The surface that the binder covered on its target, transcription elongation factor GreAB from Bacteroidota, combined an acidic helical face with neighbouring loops bearing aromatic, aliphatic and further acidic side chains. The binder was a 92-residue minibinder.

Target sequence: MIDIKKLDEDLTALVKAKIALSKLTYADNDYDKIEEELHDLEDDFQENYGEYLEEALADVHDEFCPDNDVLLPIAYLADEYVVTEDTIDVAPGHGVLVEADDFASSKVTLALAPKPTRIVLQAGNDHKEVVWKAS

Starting binder sequence: QEEREKERKEKIEFLKELAKKALKLKEEGDEKKYNIIKRLFRGLKPEEFEKIDFEKFYNYSPSNKFKVLFEAKERGEVEEVLDKMVEKYENR

Predicted starting complex, target first:
């Protein structure tokens, strides 16, 4: 049984660590240490929640992009997020690229986001949809 | 630009080489080297390492470890650099 509140807290911490690393360059003395800490967090996240989230991702792929391989959940952490006081949202156009028949002429991405833990589909410049929410 | 695209293709090819190496290391029981290389493949399952079209699924942003290994490849020193990475791992 998955603790949804704990999952959301852990995903939030993971996204914040990824954002923190993105503000550094390879010239920073601490880059390697922070990258290793991020990878440790990713490993722990996969161990604790990987099976649960893989099933969710498989369902989303079956509905929207059945010809694309389902990746491990940490692959769906976007490279960039928009953070406000109460929300964390996926930056436009970021996430795993997929081919979705419903949006065949558009660039389509899937990404995982916290607050709440959810899978976000983005198509082109105008479409953003929560296609799965942890419950 | 063509230079950026050429470098991206070279990095993707080297990533594929590392994927093959990881599978071989796992078969040989070298778990420490395997784990070091596995972390370069964020989000891929080991059984899928050679099947995934890396160009399609990665917005490639090299980690520092990958950059160090890529530079070592140009010098023919990949194994030496991996050995040093294992020593760091053993001392943590």
């Amino acid at each position: 049984m998955i603790d949804i509140k704990k999952l959301d807290e852990d995903l939030t911490a993971l996204v914040k660590a990824k954002i923190a690393l993105s503000k550094l360059t390879y010239a920073d003395n601490d880059y390697d240490k922070i990258e290793e800490e991020l990878h440790d967090l990713e490993d722990d996240f996969q161990e604790n929640y990987g099976e649960y989230l893989e099933e969710a991702l498989a369902d989303v792929h079956d509905e929207f992009c059945p010809d694309n391989d389902v990746l491990l959940p940490i692959a769906y952490l976007a490279d960039e997020y928009v953070v406000t006081e109460d929300t964390i949202d996926v930056a436009p156009g970021h996430g795993v690229l997929v081919e979705a028949d419903d949006f065949a002429s558009s660039k389509v991405t899937l990404a995982l986001a916290p607050k709440p833990t959810r899978i976000v589909l983005q198509a082109g410049n105008d479409h953003k949809e929560v296609v799965w929410k942890a419950s | 630009q063509e230079e950026r695209e050429k470098e991206r293709k070279e990095k993707i090819e080297f990533l594929k080489e590392l994927a093959k190496k990881a599978l071989k290391l796992k078969e040989e029981g070298d778990e420490k080297k395997y784990n070091i290389i596995k972390r370069l493949f964020r989000g891929l399952k080991p059984e899928e390492f050679e099947k995934i079209d890396f160009e399609k699924f990665y917005n490639y942003s090299p980690s520092n470890k990958f950059k160090v290994l890529f530079e070592a490849k140009e010098r023919g020193e990949v194994e030496e650099v991996l050995d040093k990475m294992v020593e760091k791992y053993e001392n943590r």

All structures here were predicted, and every effect on binding was inferred from those models rather than measured. Each step made a single edit to the binder and was compared with the current lead, the best design up to that point, which at first was the starting sequence.

The first step, P62->M in a binder loop, lowered predicted affinity. The proline's backbone had formed a hydrogen bond with target Y26, whereas the methionine variant could not be placed reliably on the target. Methionine retains that backbone carbonyl, so the loss may have come from loosening a loop that proline had stiffened.

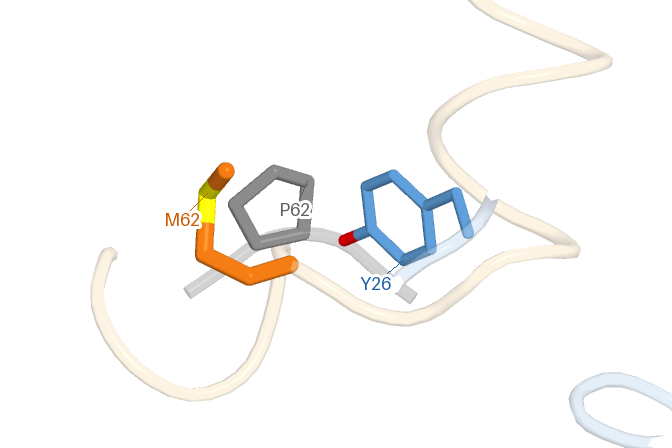
P62->M near target Y26, with the variant laid onto the earlier pose; the old side chain is gray, the new one orange and target residues blue. Only one of the repeated predictions is pictured each time, with dashes for its possible hydrogen bonds; some don't hold up in repeat predictions, and the text doesn't count them.

L44->K, in another loop, was disfavored by the calculation. Leucine had only grazed target L71 and L72, yet with lysine no dependable complex emerged. A charge may have been poorly suited to these nonpolar neighbours, or the leucine may have supported the binder's own fold.

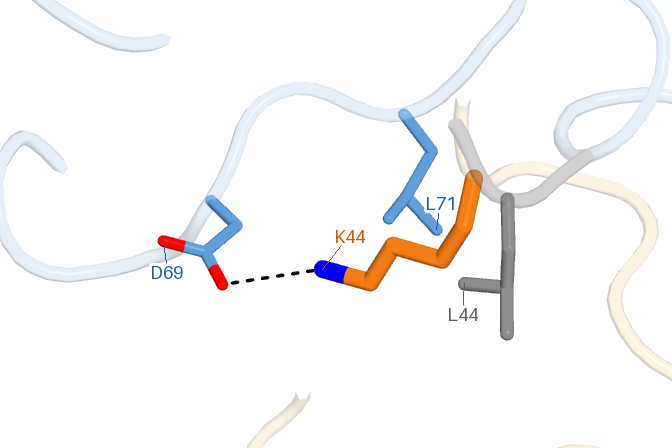
L44->K with target D69 and L71.

With K56->D in helix 4, predicted affinity fell. Lysine had formed a salt bridge with target E99, and the aspartate variant had no well-defined binding mode. Reversing the charge probably turned an attraction into a repulsion.

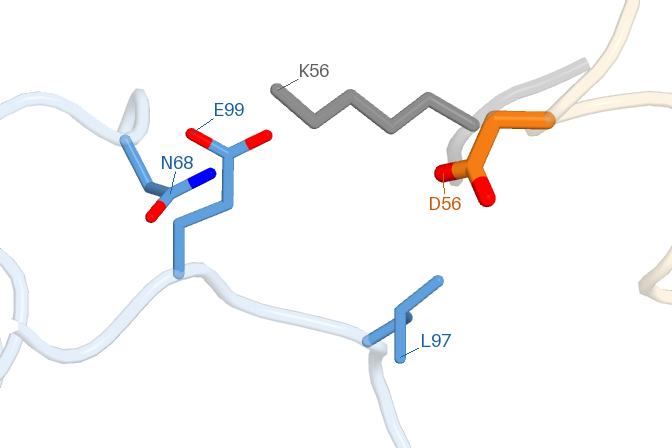
K56->D with target N68, L97 and E99.

N64->Q in helix 5 raised predicted affinity greatly, and the variant became the current lead. Asparagine had rested against target Y26 and Y31, with hydrogen bonds to D32 and, through backbone, E35. Glutamine, one methylene longer, instead bonded to the backbone of target L24 and Y26 and lay against T25 and Y31.

The whole binder shifted as well. Its K65 and M85 came to lie on target Y26, and its R42 on target H39, while its R39 lost salt bridges to target E36, D40 and D43. The gain plausibly reflected this new seating as much as the glutamine's own bonds.

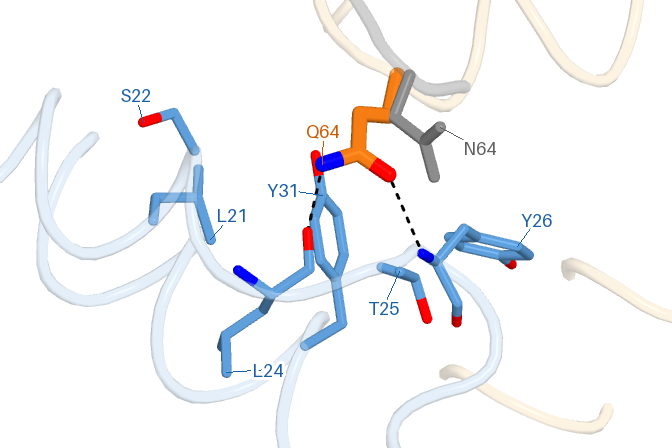
N64->Q with target L24, T25, Y26 and Y31, the old binder laid onto the variant's pose.

Y58->Q in helix 4 left predicted affinity about the same. Tyrosine had made no consistent contact with the target, while glutamine leaned on target L97. The added contact brought no evident benefit, and the edit was not kept.

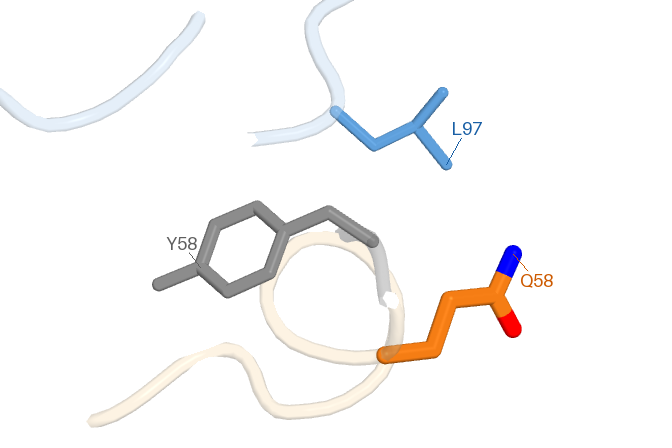
Y58->Q with target L97, the old binder laid onto the variant's pose.

K88->R in helix 6 was predicted to be harmless, but was no advance and was set aside. Arginine did everything lysine had done: it bonded to the backbone of target Y26 and D28, lay against Y26 and paired with D32. Binder Q64 lost its bond to target L24 at no apparent cost. Either long, positive side chain seemed to suit this cluster of oxygen atoms.

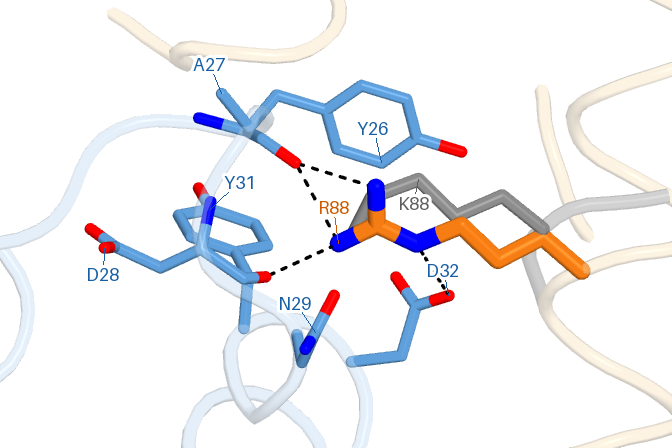
K88->R with target Y26, D28 and D32.

Predicted affinity fell sharply with M85->I, also in helix 6. Methionine had nestled against target Y26, which isoleucine scarcely reached. Binder K88 also lost its packing on Y26 and its bond to target D28, and binder Y89 lost its hydrogen bond to target E36. A shorter, branched side chain apparently fitted badly enough to unsettle its neighbours.

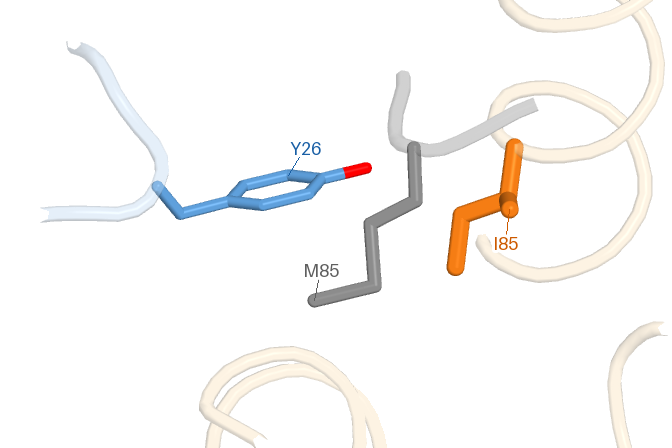
M85->I with target Y26.

The predicted effect of the loop edit R42->Y was negative. Arginine had lain against target H39, bonded to its backbone and formed salt bridges with target E42 and D43. Tyrosine merely brushed target K18, L72 and I74. Binder R39 regained its salt bridge to D43, but the variant still fell short of the current lead.

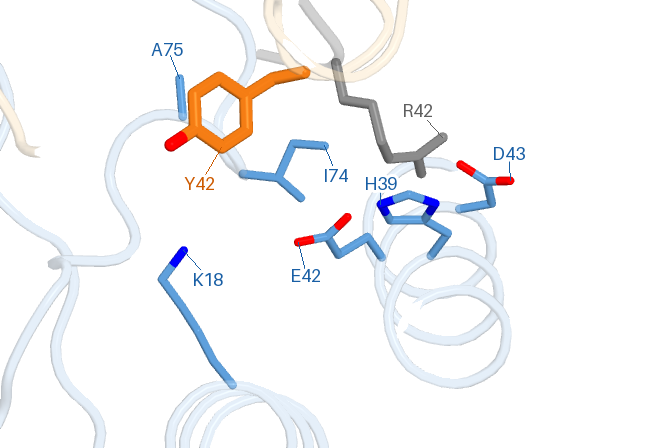
R42->Y with target K18, H39, E42, D43 and I74.

L44->F was predicted to be very harmful. The loop leucine had made only glancing contact with target L71 and L72, and phenylalanine packed more fully on L71. However, binder R42 moved against target I74 and lost its bond to H39, and the distant binder K88 lost its bond to target D28. The ring may have pushed the binder out of register. Together with the lysine result, this suggested a need for modest size as well as nonpolar character.

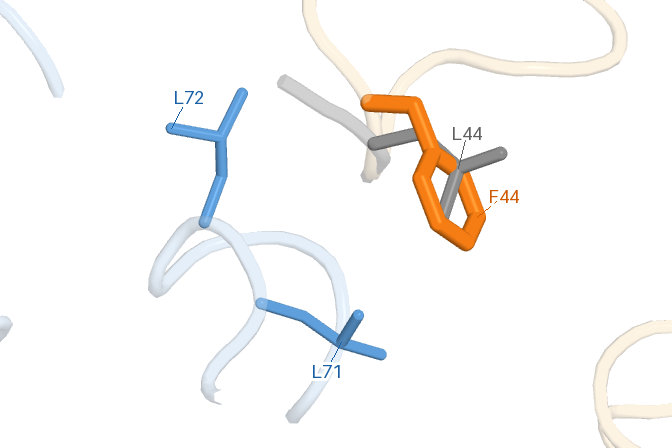
L44->F with target L71 and L72.

Q64->K in helix 5 was roughly neutral in the calculation, so glutamine stayed. Lysine traded the bonds to the backbone of target L24 and Y26 for bonds to that of S22 and L24, and it packed on L24 and Y31 instead of T25 and Y31. A slender chain with a hydrogen-bond donor at its tip could apparently grip this loop in more than one way.

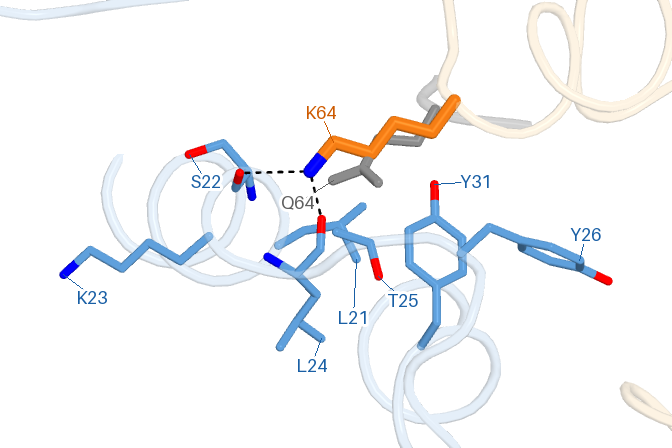
Q64->K with target S22, L24, T25, Y26 and Y31.

For Q64->R, predicted affinity was far lower. Glutamine's contacts with the target loop at L24 to Y26 gave way to a complex that could not be modelled with confidence. Because lysine had been tolerated, positive charge alone was an unlikely cause. Arginine's longer reach and broad tip may not have fitted the site.

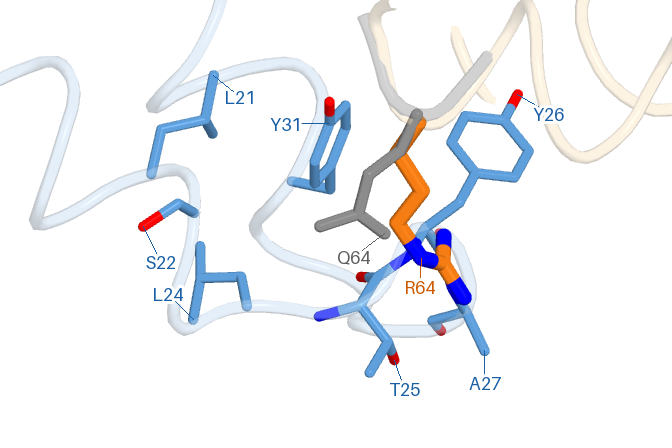
Q64->R with target L24, T25, Y26 and Y31, the variant laid onto the earlier pose.

R42->N was strongly disfavored by the calculation. Asparagine gave up the loop arginine's contacts with target H39, E42 and D43 and only skimmed I74. Binder R39 again picked up D43, but binder Y89 lost both its packing on target D32 and its bond to E36. That more distant disturbance may explain why asparagine fared worse than tyrosine.

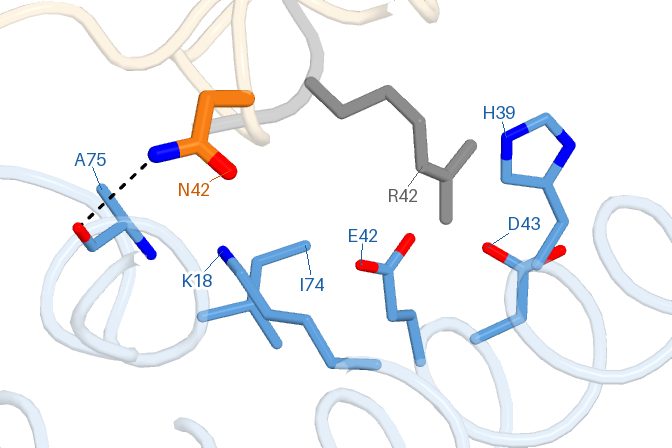
R42->N with target H39, E42, D43 and I74.

K65->Q in helix 5 caused a steep fall in predicted affinity. Lysine had laid its hydrocarbon stem on target Y26 and paired its charge with target E35. Glutamine, shorter and neutral, left the binder's placement uncertain, which suggested that reach, charge or both mattered here.

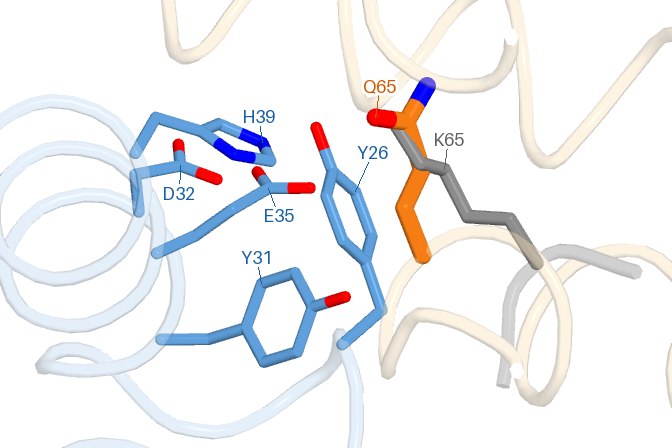
K65->Q with target Y26, D32 and E35.

Predicted affinity rose with R42->P, and this variant, still carrying Q64, became the current lead. Proline surrendered arginine's contacts with target H39, E42 and D43 and made only light contact with I74 and A75, while binder R39 recovered its salt bridge to D43. Tyrosine and asparagine had produced much the same exchange, so the contacts did not explain the gain. Proline may instead have held the loop in a shape suited to the target.

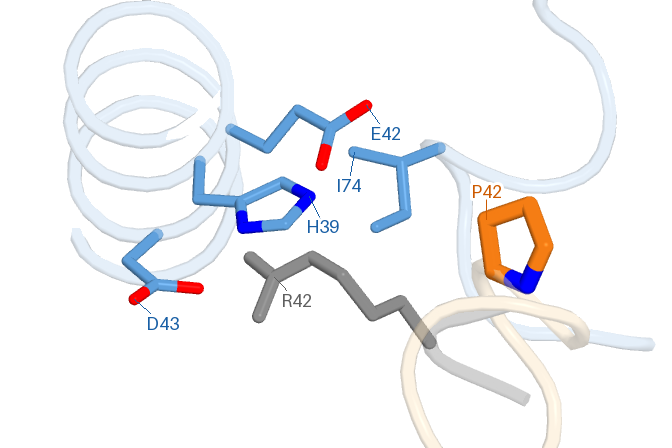
R42->P with target H39, E42, D43 and I74.

M85->F in helix 6 had a strongly negative predicted effect. Phenylalanine lay on target Y26 just as methionine had, but three other links disappeared: binder K65 to target D32, binder K88 to target D28 and binder Y89 to target E36. Isoleucine had broken the latter two as well. Being hydrophobic was not enough here, and methionine's flexible, unbranched shape probably let the surrounding contacts form.

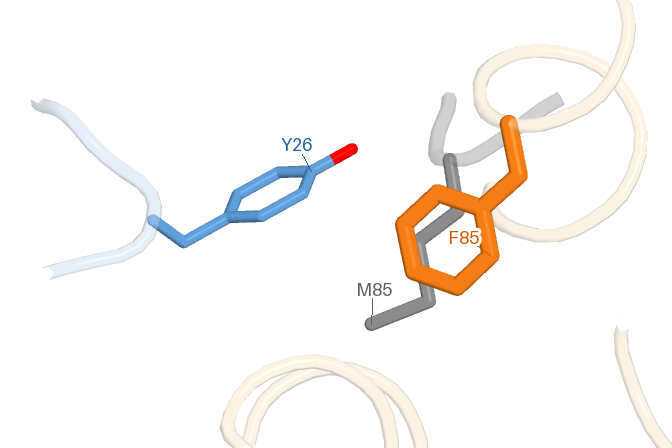
M85->F with target Y26.

The calculation weighed heavily against V68->K in helix 5. Valine had been another of the side chains pressed against target Y26, and lysine yielded no convincing bound arrangement. Although the target was acidic overall, a long, charged chain probably could not replace compact nonpolar packing at this spot.

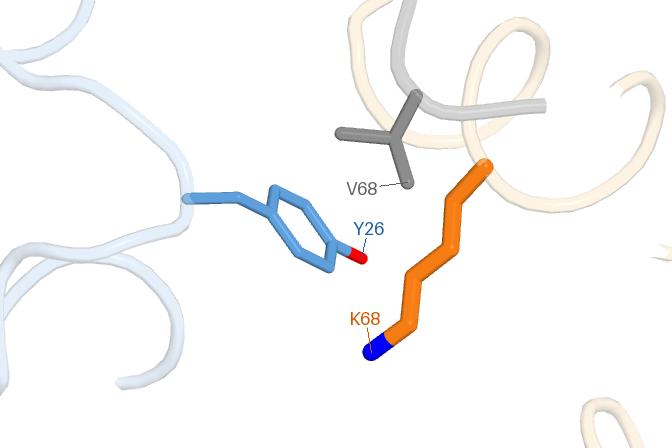
V68->K with target Y26.

With K56->V in helix 4, predicted affinity was lower. Lysine had both rested on target L97 and paired with E99, while valine came only loosely near target V96 and L97. Binder R39 also lost its salt bridge to target D43. Since aspartate and valine both did worse, a long, positive side chain appeared preferable here.

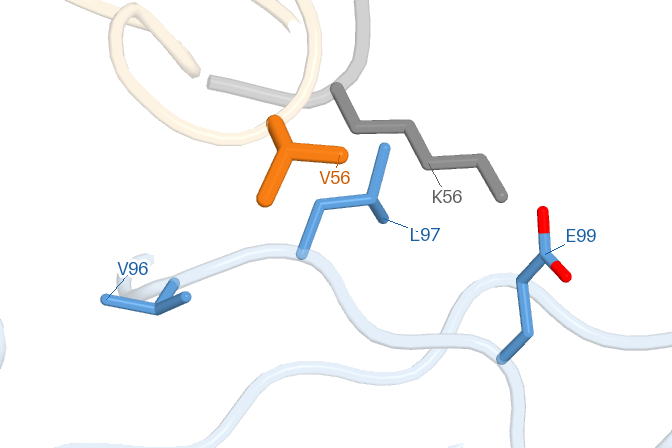
K56->V with target V96, L97 and E99.

The loop edit Y60->D lowered predicted affinity by a wide margin. Tyrosine had covered target A75, and the aspartate variant had no trustworthy placement. The edit removed a broad packing surface and introduced a negative charge in the vicinity of target D79, either of which could have been responsible.

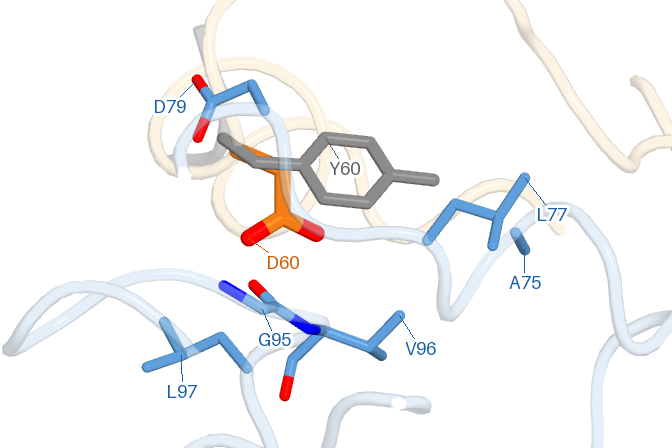
Y60->D with target A75, D79 and L97, the variant laid onto the earlier pose.

The best design overall carried N64->Q and R42->P. Its interface was modelled with confidence, and its predicted affinity was far higher than that of the starting binder.

Final binder sequence: QEEREKERKEKIEFLKELAKKALKLKEEGDEKKYNIIKRLFPGLKPEEFEKIDFEKFYNYSPSQKFKVLFEAKERGEVEEVLDKMVEKYENR

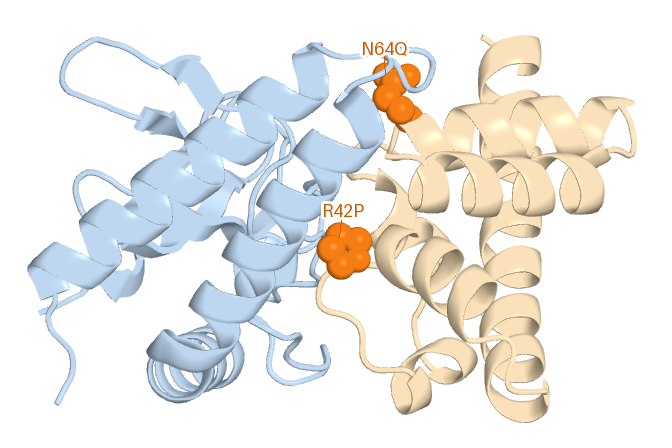
The final complex, with the target pale blue, the binder pale orange and the side chains that differ from the start as orange spheres.

On this target, the predictions favored a close fit around Y26, supplied by binder K65, V68, M85 and K88, with flexible methionine at 85 and compact valine at 68. At binder position 64, beside target T25 and Y31, they favored glutamine or lysine over the shorter asparagine or bulkier arginine. They also favored long, positive side chains facing particular acids: binder K65 at target D32 and E35, lysine or arginine at 88 facing D32, and binder K56 at target E99. Binder R39, Y89 and R92 added links to the acidic helix but were never edited.

In the binder's loops, the models preferred proline at 42 and 62, leucine at 44 and tyrosine at 60. The changes they advised against were negative charge at 56 or 60, lysine at the nonpolar positions 44 and 68, loss of the lysine at 65, and extra bulk or branching at 44 or 85, which tended to cost contacts elsewhere in the interface.